# Mutating a minibinder against a Methylococcales carrier domain-containing protein

The target was a carrier domain-containing protein from Methylococcales, possibly just one domain of it.

Target sequence: MDMNKFAKDLLQQALHLDTDITSFNSATPLLGNLAELDSIGVVNVITLIEEQLDCTIEDDEINAEVFETFGSLVNFIQSKQSGYS

Starting minibinder: SNPIELEYRFYFKGGEAVDVVIVIGGKWLNIAFGAENPKLFRIDKIKTEKDLYKVVKERLRENKKVFPEVDLEDVEEKIEKVFEEVKKEIFENQ

The two are predicted to dock like this:
């Protein structure tokens, strides 16, 4: 699975983005720099990760670091895919 | 269903205040204070009023720089008003 493409598609869907984000890279800041990633957006992103990966995310796995950059989000998604039961 | 957003302002001793944004969506509860980072809790762990108080109280204590003067008992009492609204939303989403 192309995790960069997966994460971009997930962001686009969860946040209802109209903006072209194909240029996002591992250093692209998210939280505080992507207006759609607000208190509601964060809930939508996590919910969609659980649905797409058919996984359960625990409370203590989620903090602002997960959403710091596009790279941080990709790393988190990869960690859930590797731990998929 | 779309997430529900509730906003409250809590006042502390000395006249300071913090804005509380509570988002309920899917299986998650997000508790945010002003410009602070999000803190998510699984909604299925919140079965009673006391469960909600526990997670909100825990969230408050994480920001010791903002709340060194905070009377946690006073904050807990004000959170009771918030719970009436959160309870309605939690109950409907389960």
């Amino acid at each position: 699975m192309d995790m960069n493409k997966f994460a971009k598609d997930l962001l686009q869907q969860a946040l209802h983005l109209d903006t072209d984000i194909t240029s996002f890279n591992s250093a692209t800041p998210l939280l505080g720099n992507l207006a759609e990633l607000d208190s509601i957006g964060v809930v939508n992103v996590i919910t969609l990760i659980e649905e797409q990966l058919d996984c359960t995310i625990e409370d203590d796995e989620i903090n602002a670091e997960v959403f710091e950059t596009f790279g941080s989000l990709v790393n988190f998604i990869q960690s859930k895919q590797s731990g998929y039961s | 269903s779309n997430p529900i957003e509730l906003e409250y302002r809590f006042y502390f001793k000395g006249g300071e205040a913090v804005d509380v944004v509570i988002v309920i969506g899917g299986k998650w509860l997000n508790i945010a204070f002003g410009a602070e980072n999000p803190k998510l809790f699984r909604i299925d762990k919140i079965k009673t009023e006391k469960d909600l108080y526990k997670v909100v109280k825990e969230r408050l204590r994480e920001n010791k720089k903002v709340f060194p003067e905070v009377d946690l008992e006073d904050v807990e009492e004000k959170i009771e008003k918030v719970f009436e609204e959160v309870k309605k939303e939690i109950f409907e989403n389960q």

All structures and binding outcomes here were predicted by computer, and none was measured experimentally.

## V21F/G26D/N37F/K45I

In the starting design, the first template, binder Lys45 formed salt bridges with target Glu58 and Asp59. Val21 and Gly26 grazed the target, and Asn37 made no lasting contact. The variant scored far below the template and could not be placed reliably. Isoleucine cannot pair with carboxylates, which was one possible cause.

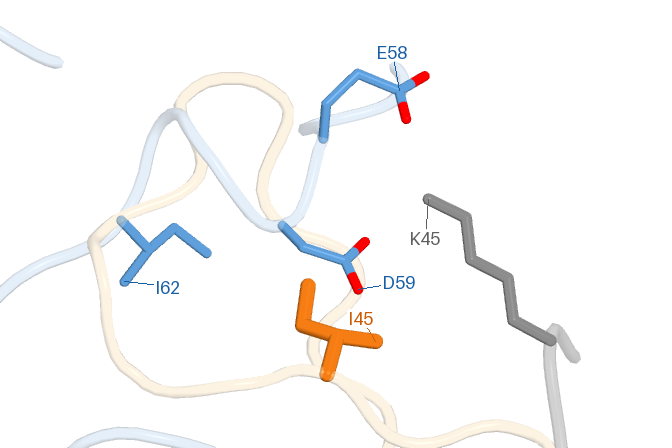
K45I overlaid on the template's pose near Glu58 and Asp59, with the old side chain gray, the new one orange and target residues blue. Each close-up shows one of several predicted models, with close polar atoms joined by dashes; the text follows the consensus of the predictions, so the two can differ.

## N30Y/P38Q/R42M/K45F

Binder Arg42 formed a salt bridge with target Glu50 and hydrogen bonds to Ile57's backbone and Asp59, beside Lys45's charge pairs. Asn30 bonded to the target's Ser39 backbone, and Pro38 lay against Leu31 and Val42. These mutations were predicted to be severely damaging, leaving no dependable pose. Removing two positive charges opposite an acidic patch probably contributed.

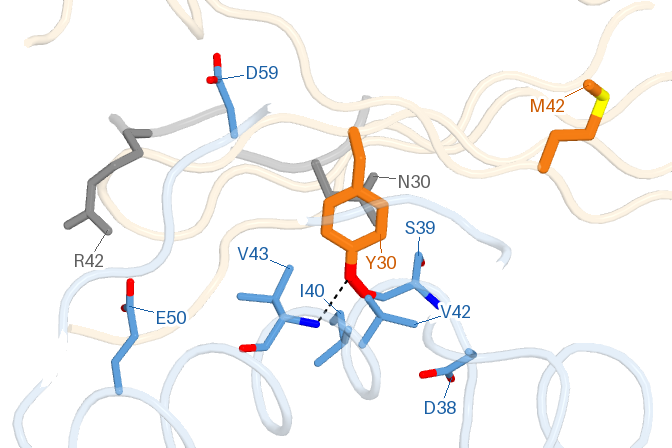
N30Y and R42M with target Ser39, Glu50 and Asp59.

## G25M/N37D/P38L/L40F

Binder Leu40 nestled among target Val42, Ile46 and Ile62, next to Pro38. Gly25 skimmed Val43 and Thr47, while Asn37 had no steady partner. Predicted binding weakened sharply, and no clear pose emerged. Several larger side chains together may have crowded the interface.

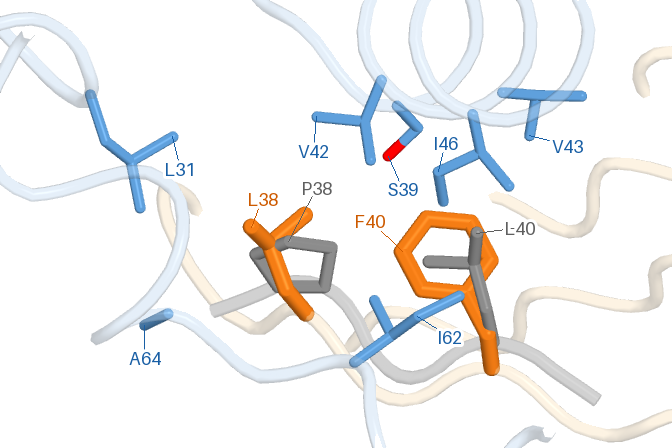
L40F and P38L with target Leu31, Val42, Ile46 and Ile62.

## E5Y/F41L/R42L/K45R

Binder Glu5 hydrogen-bonded to target Ser39 and leaned on Ile40. Phe41 brushed Asp59, within the acidic patch held by Arg42 and Lys45. This set was predicted to be strongly deleterious, and its placement was uncertain. Keeping a positive charge at 45 did not suffice, perhaps because Leu42 lacked arginine's polar reach.

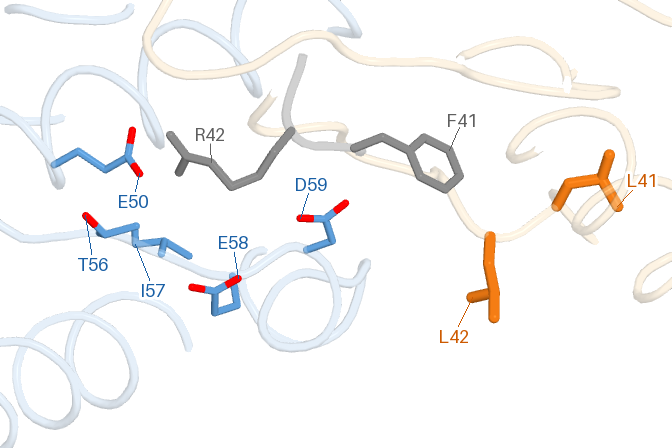
R42L and F41L overlaid on the template's pose near target Glu50 and Asp59.

## G25R/R42Y

Binder Gly25 had only fleeting contact with target Val43 and Thr47, whereas Arg42 tied together Glu50, Ile57 and Asp59. The variant scored below the template.

Arg25 reached target Val43 and hydrogen-bonded to Asn44. Tyr42 kept the bonds to Ile57 and Asp59 and added one to Glu58, while binder Lys27 took over the Glu50 salt bridge. However, the binder's Trp28 lost Ile62, Leu40 lost Val42 and Lys45 lost its Glu58 pairing. The new polar contacts apparently did not repay these losses.

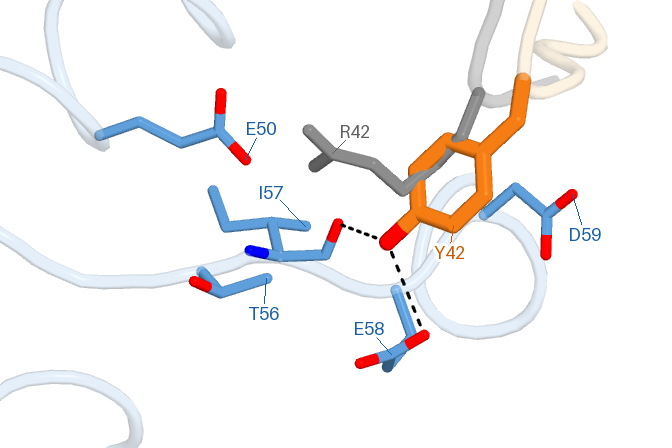
R42Y with target Glu50, Ile57, Glu58 and Asp59.

## L40S/R42H

Binder Leu40 covered the target's Val42, Ile46 and Ile62, and Arg42 paired with Glu50. The mutations were predicted to weaken binding greatly, with no convincing pose. Small, polar serine and short, mostly uncharged histidine seemed poor substitutes for those roles.

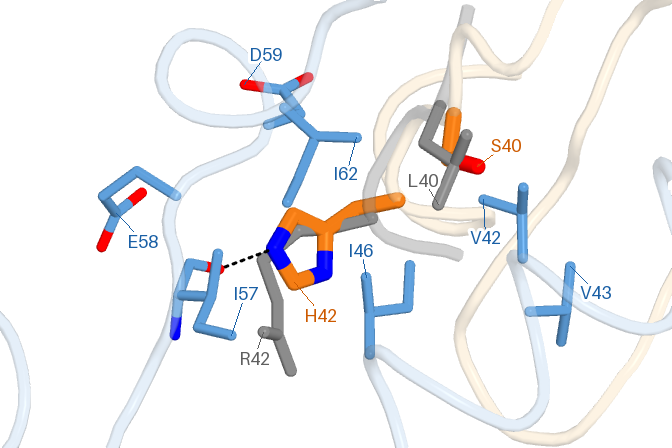
R42H and L40S with target Val42, Ile46, Asp59 and Ile62.

## E5F/R42V

Binder Glu5 contacted target Ser39 and Ile40, and Arg42 anchored the acidic patch. The variant fell far below the template in predicted binding. Phe5 and Val42 merely rested against target Ile40 and Asp59, respectively. Binder Lys27 again paired with Glu50, and Trp28 traded Ile62 for Glu58. Losing the hydrogen bonds at both mutated sites plausibly mattered.

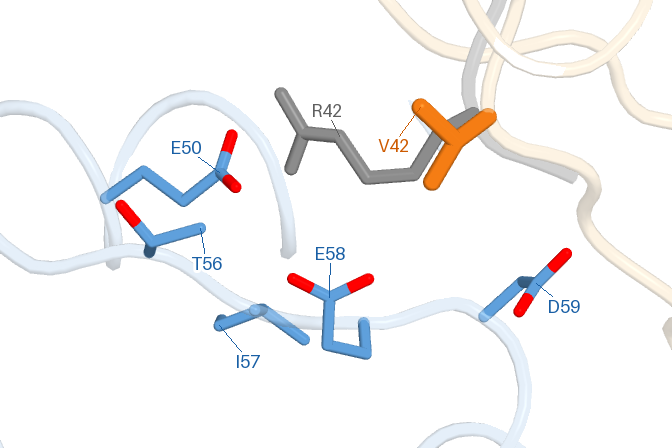
R42V with target Glu50, Ile57 and Asp59.

## E5D/L40F

Binder Glu5 reached target Ser39, and Leu40 sat in the hydrophobic patch around Ile46. Both mutations preserved chemical character, yet the pair was predicted to be highly damaging and gave no reliable pose. Aspartate may have been too short, or phenylalanine too bulky.

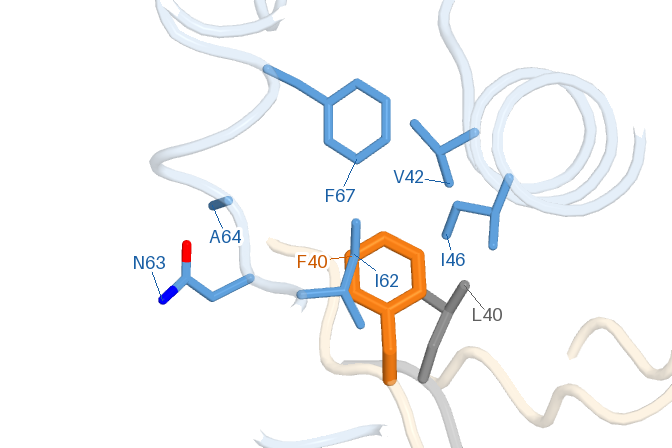
L40F with target Val42, Ile46 and Ile62.

## L40Y/F41L

Binder Leu40 occupied that same patch, while Phe41 only skimmed target Asp59. This variant scored far below the template, without a settled pose. An aromatic ring at 40 was again suspect, although Leu41 could have disturbed the binder's own fold.

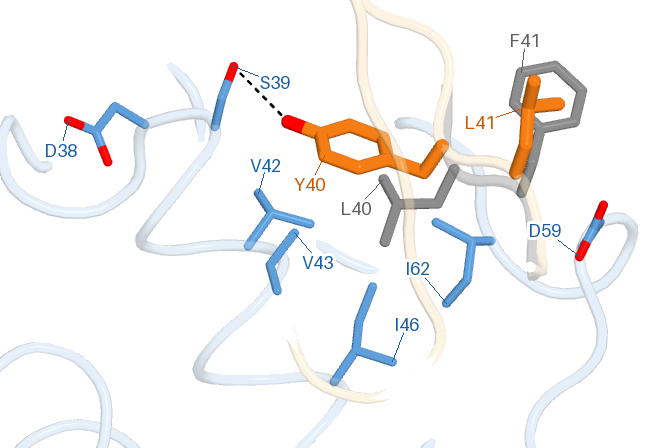
L40Y and F41L with target Val42, Ile46, Asp59 and Ile62.

## V23A/N30F

Binder Val23 fitted against target Ser39, Ile40 and Val43, and Asn30 bonded to the Ser39 backbone. The pair was predicted to be strongly deleterious. Both new side chains touched only Ser39, and binder Trp28 gained Val43 but lost Ile62. Alanine probably left this helix poorly covered, and phenylalanine could not supply the hydrogen bond.

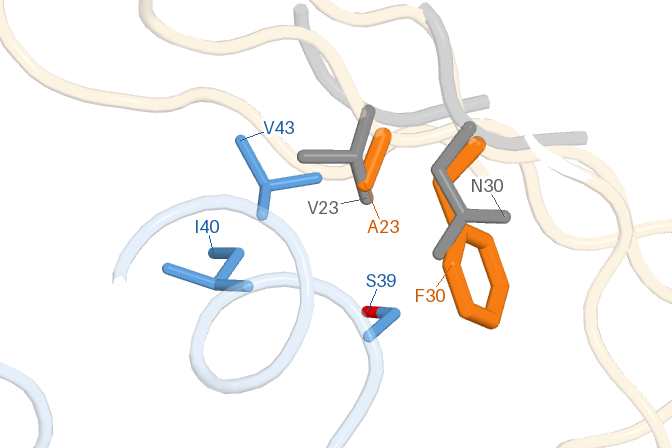
V23A and N30F with target Ser39, Ile40 and Val43.

## P3A/E5V/N30Q/R42F

Binder Pro3 rested on target Ile40 and Asn44, Glu5 and Asn30 bonded to Ser39, and Arg42 paired with Glu50. Binding was predicted to weaken drastically, and the pose was unresolved. With several polar anchors altered, no single mutation could be blamed.

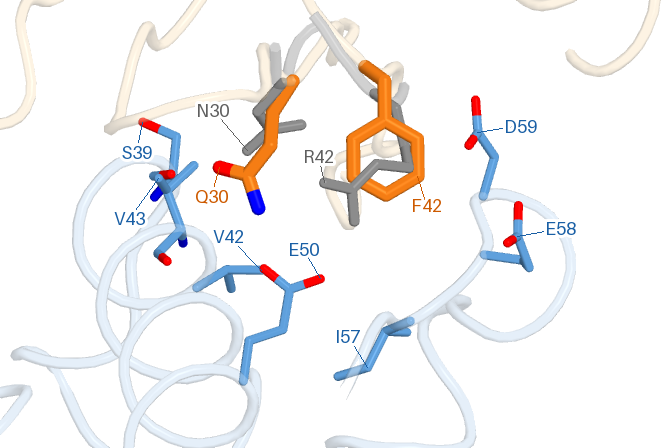
R42F and N30Q overlaid on the template's pose near target Ser39, Glu50 and Asp59.

## P3E/P38V/L40K/F41M

Binder Pro3 met target Ile40 and Asn44, Pro38 and Leu40 shared the hydrophobic surface around Val42, and Phe41 grazed Asp59. The variant scored far below the template and lacked a trustworthy pose. Burying lysine's charge among aliphatic side chains was a likely penalty.

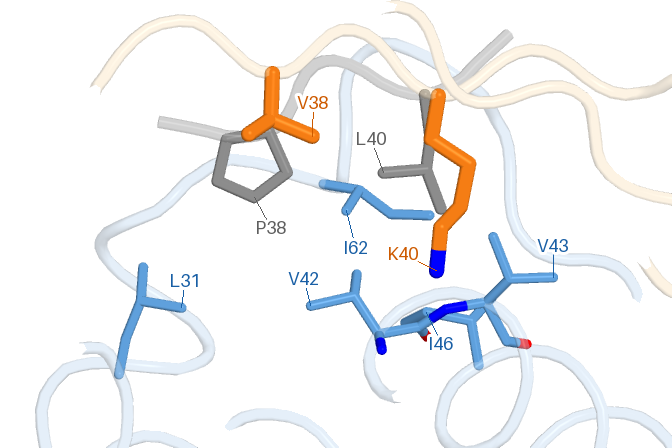
L40K and P38V overlaid on the template's pose near target Leu31, Val42 and Ile46.

## P3N/E7K

Binder Pro3 lay against target Ile40 and Asn44, while Glu7 had no persistent contact. The pair was predicted to be strongly beneficial and became the template.

Asn3 hydrogen-bonded to target Asn44, matching one amide with another. Lys7 made no steady contact, though reversing its charge may have suited this acidic target. Neither mutation was tried alone, so the gain could not be apportioned.

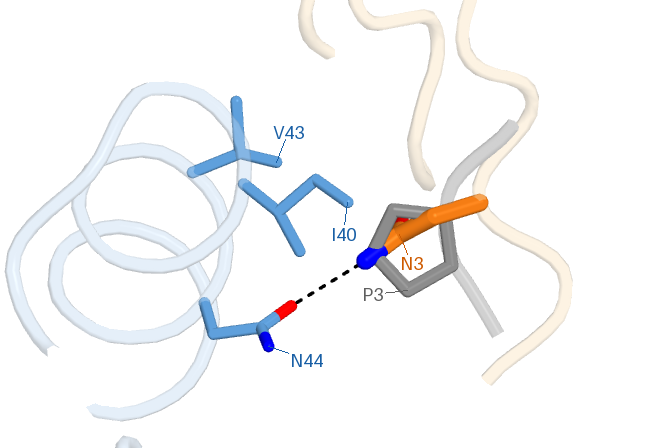
P3N with target Ile40, Val43 and Asn44.

## I4S/P38F

In the new template, binder Pro38 touched only target Leu31, and Ile4 had no regular partner. The variant was predicted to be neutral and was not kept. Phe38 spread across target Leu31, Val42, Ile62, Asn63, Ala64 and Phe67, while Ser4 stayed out of contact. The contacts did not explain why this broader coverage brought no gain.

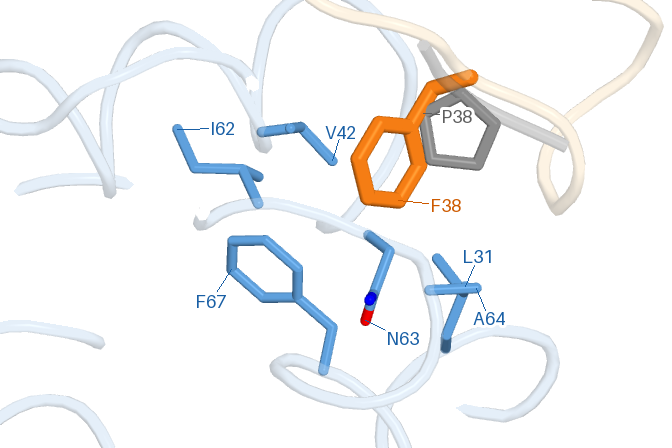
P38F with target Leu31, Val42, Ile62 and Phe67.

## F41Y/V82A

Binder Phe41 brushed target Asp59, and Val82, in the binder's second helix, did not engage the target. The mutations were predicted to be very damaging. Contacts were essentially unchanged and offered no explanation, although Ala82 might have loosened the binder's internal packing.

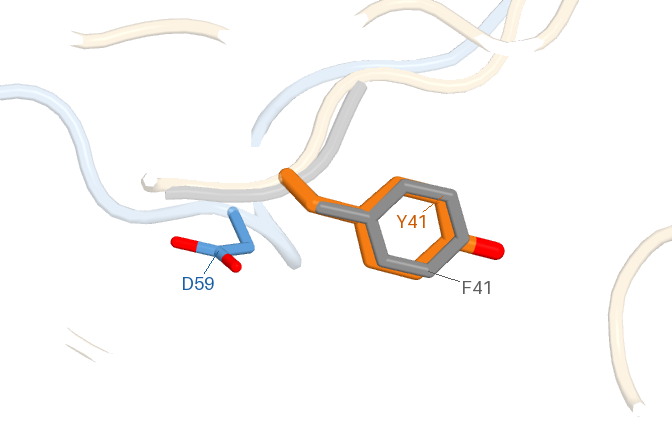
F41Y beside target Asp59.

## P38F/F41Y/N63A/L72E

Binder Pro38 touched target Leu31, and Phe41 grazed Asp59. The binder's own Asn63 and Leu72, both helical, made no steady target contact. This variant scored above the template and replaced it.

Phe38 again covered the largely hydrophobic patch from target Leu31 to Phe67, a natural site for an aromatic ring, and binder Glu36 gained contact with Leu31. Tyr41 still only brushed Asp59, and Ala63 and Glu72 stayed clear. Phe38 and Tyr41 had each appeared without a gain, so the benefit could be assigned only to the combination.

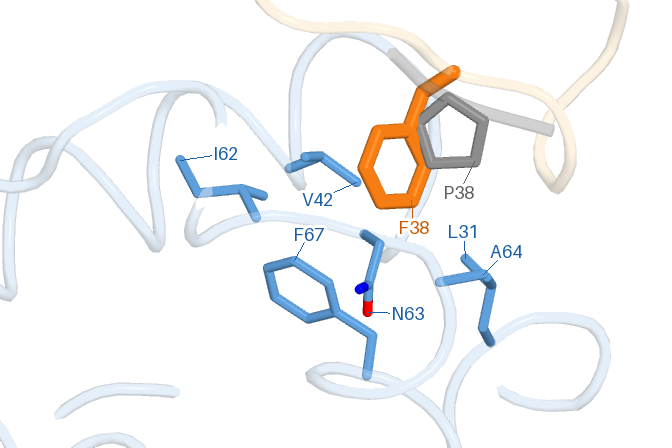
P38F with target Leu31, Val42, Ala64 and Phe67.

## V23L/R42M

Binder Val23 still fitted against target Ser39, Ile40 and Val43, and Arg42 still paired with Glu50. The mutations were predicted to weaken binding severely, and no firm pose remained. Methionine offered length without charge, and leucine may have overfilled valine's space.

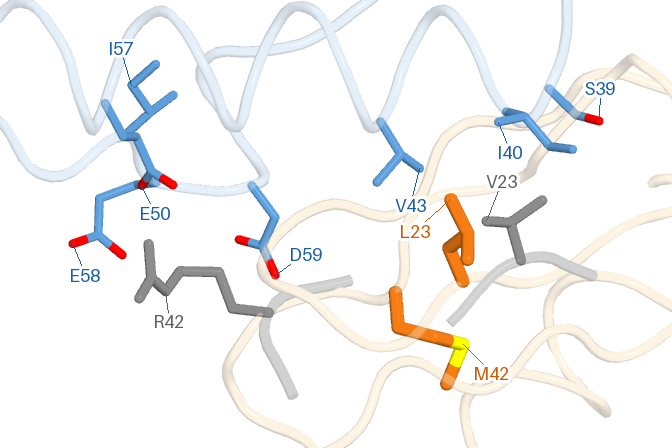
R42M and V23L overlaid on the template's pose near target Ile40, Val43 and Glu50.

## E5D/G25A/E36L/L40F

Binder Glu5 leaned on target Ile40, Gly25 skimmed Val43 and Thr47, Glu36 touched Leu31 and Gly32, and Leu40 held its hydrophobic patch. The variant scored far below the template.

Phe40 exchanged target Ile46 for Val43, Asp5 lost contact, Leu36 kept only Leu31, and Ala25 grazed Val43. The binder's Ile4 and Lys7 gained Ile40, and Lys27 paired with Glu50. However, Asn3 and Trp28 lost their hydrogen bonds and Val23 left Val43, suggesting that added bulk had shifted the interface.

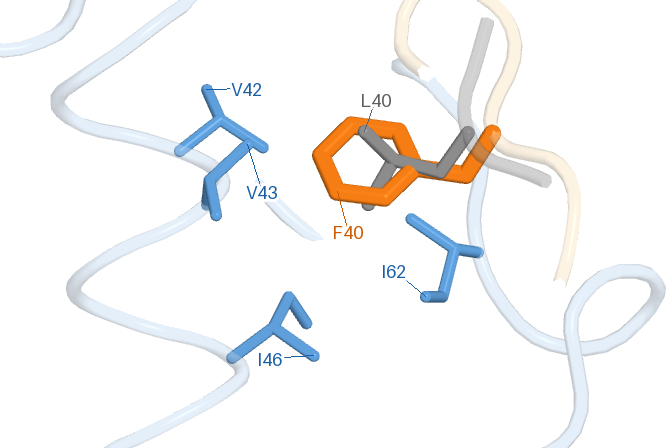
L40F with target Val42, Val43, Ile46 and Ile62.

## The best design

The best design carried P3N/E7K/P38F/F41Y/N63A/L72E. It scored far above the starting minibinder, with a confidently modelled interface.

Final sequence: SNNIELKYRFYFKGGEAVDVVIVIGGKWLNIAFGAENFKLYRIDKIKTEKDLYKVVKERLREAKKVFPEVDEEDVEEKIEKVFEEVKKEIFENQ

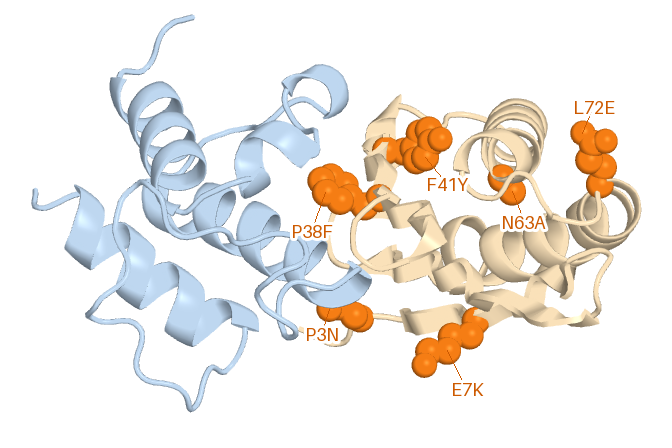
The final complex, with the target pale blue, the binder pale orange and side chains differing from the start as orange spheres.

## What this target wants from a binder

The predictions favored a β-sheet face with closely fitted hydrophobic side chains: Val23 against target Ser39, Ile40 and Val43, and Leu40 against Val42, Ile46 and Ile62. Binder Trp28, never mutated, spanned Ile46, Ile57 and Ile62 while hydrogen-bonding to Glu50. Position 38 had room for phenylalanine reaching toward target Phe67, though this helped only in one combination.

They also favored long, positive side chains, Arg42 and Lys45, opposite target Glu50, Glu58 and Asp59. Short amides suited positions 3 and 30, bonding to target Asn44 and the Ser39 backbone. Asn3 arrived together with Lys7, and Glu5 remained beside target Ile40.

The clearest things to avoid were replacing Arg42 and putting an aromatic, polar or charged residue at 40. Every variant altering binder Glu5, Val23, Gly25, Asn30 or Lys45 also scored lower. Because mutations always came in groups, these patterns were inferences rather than isolated effects.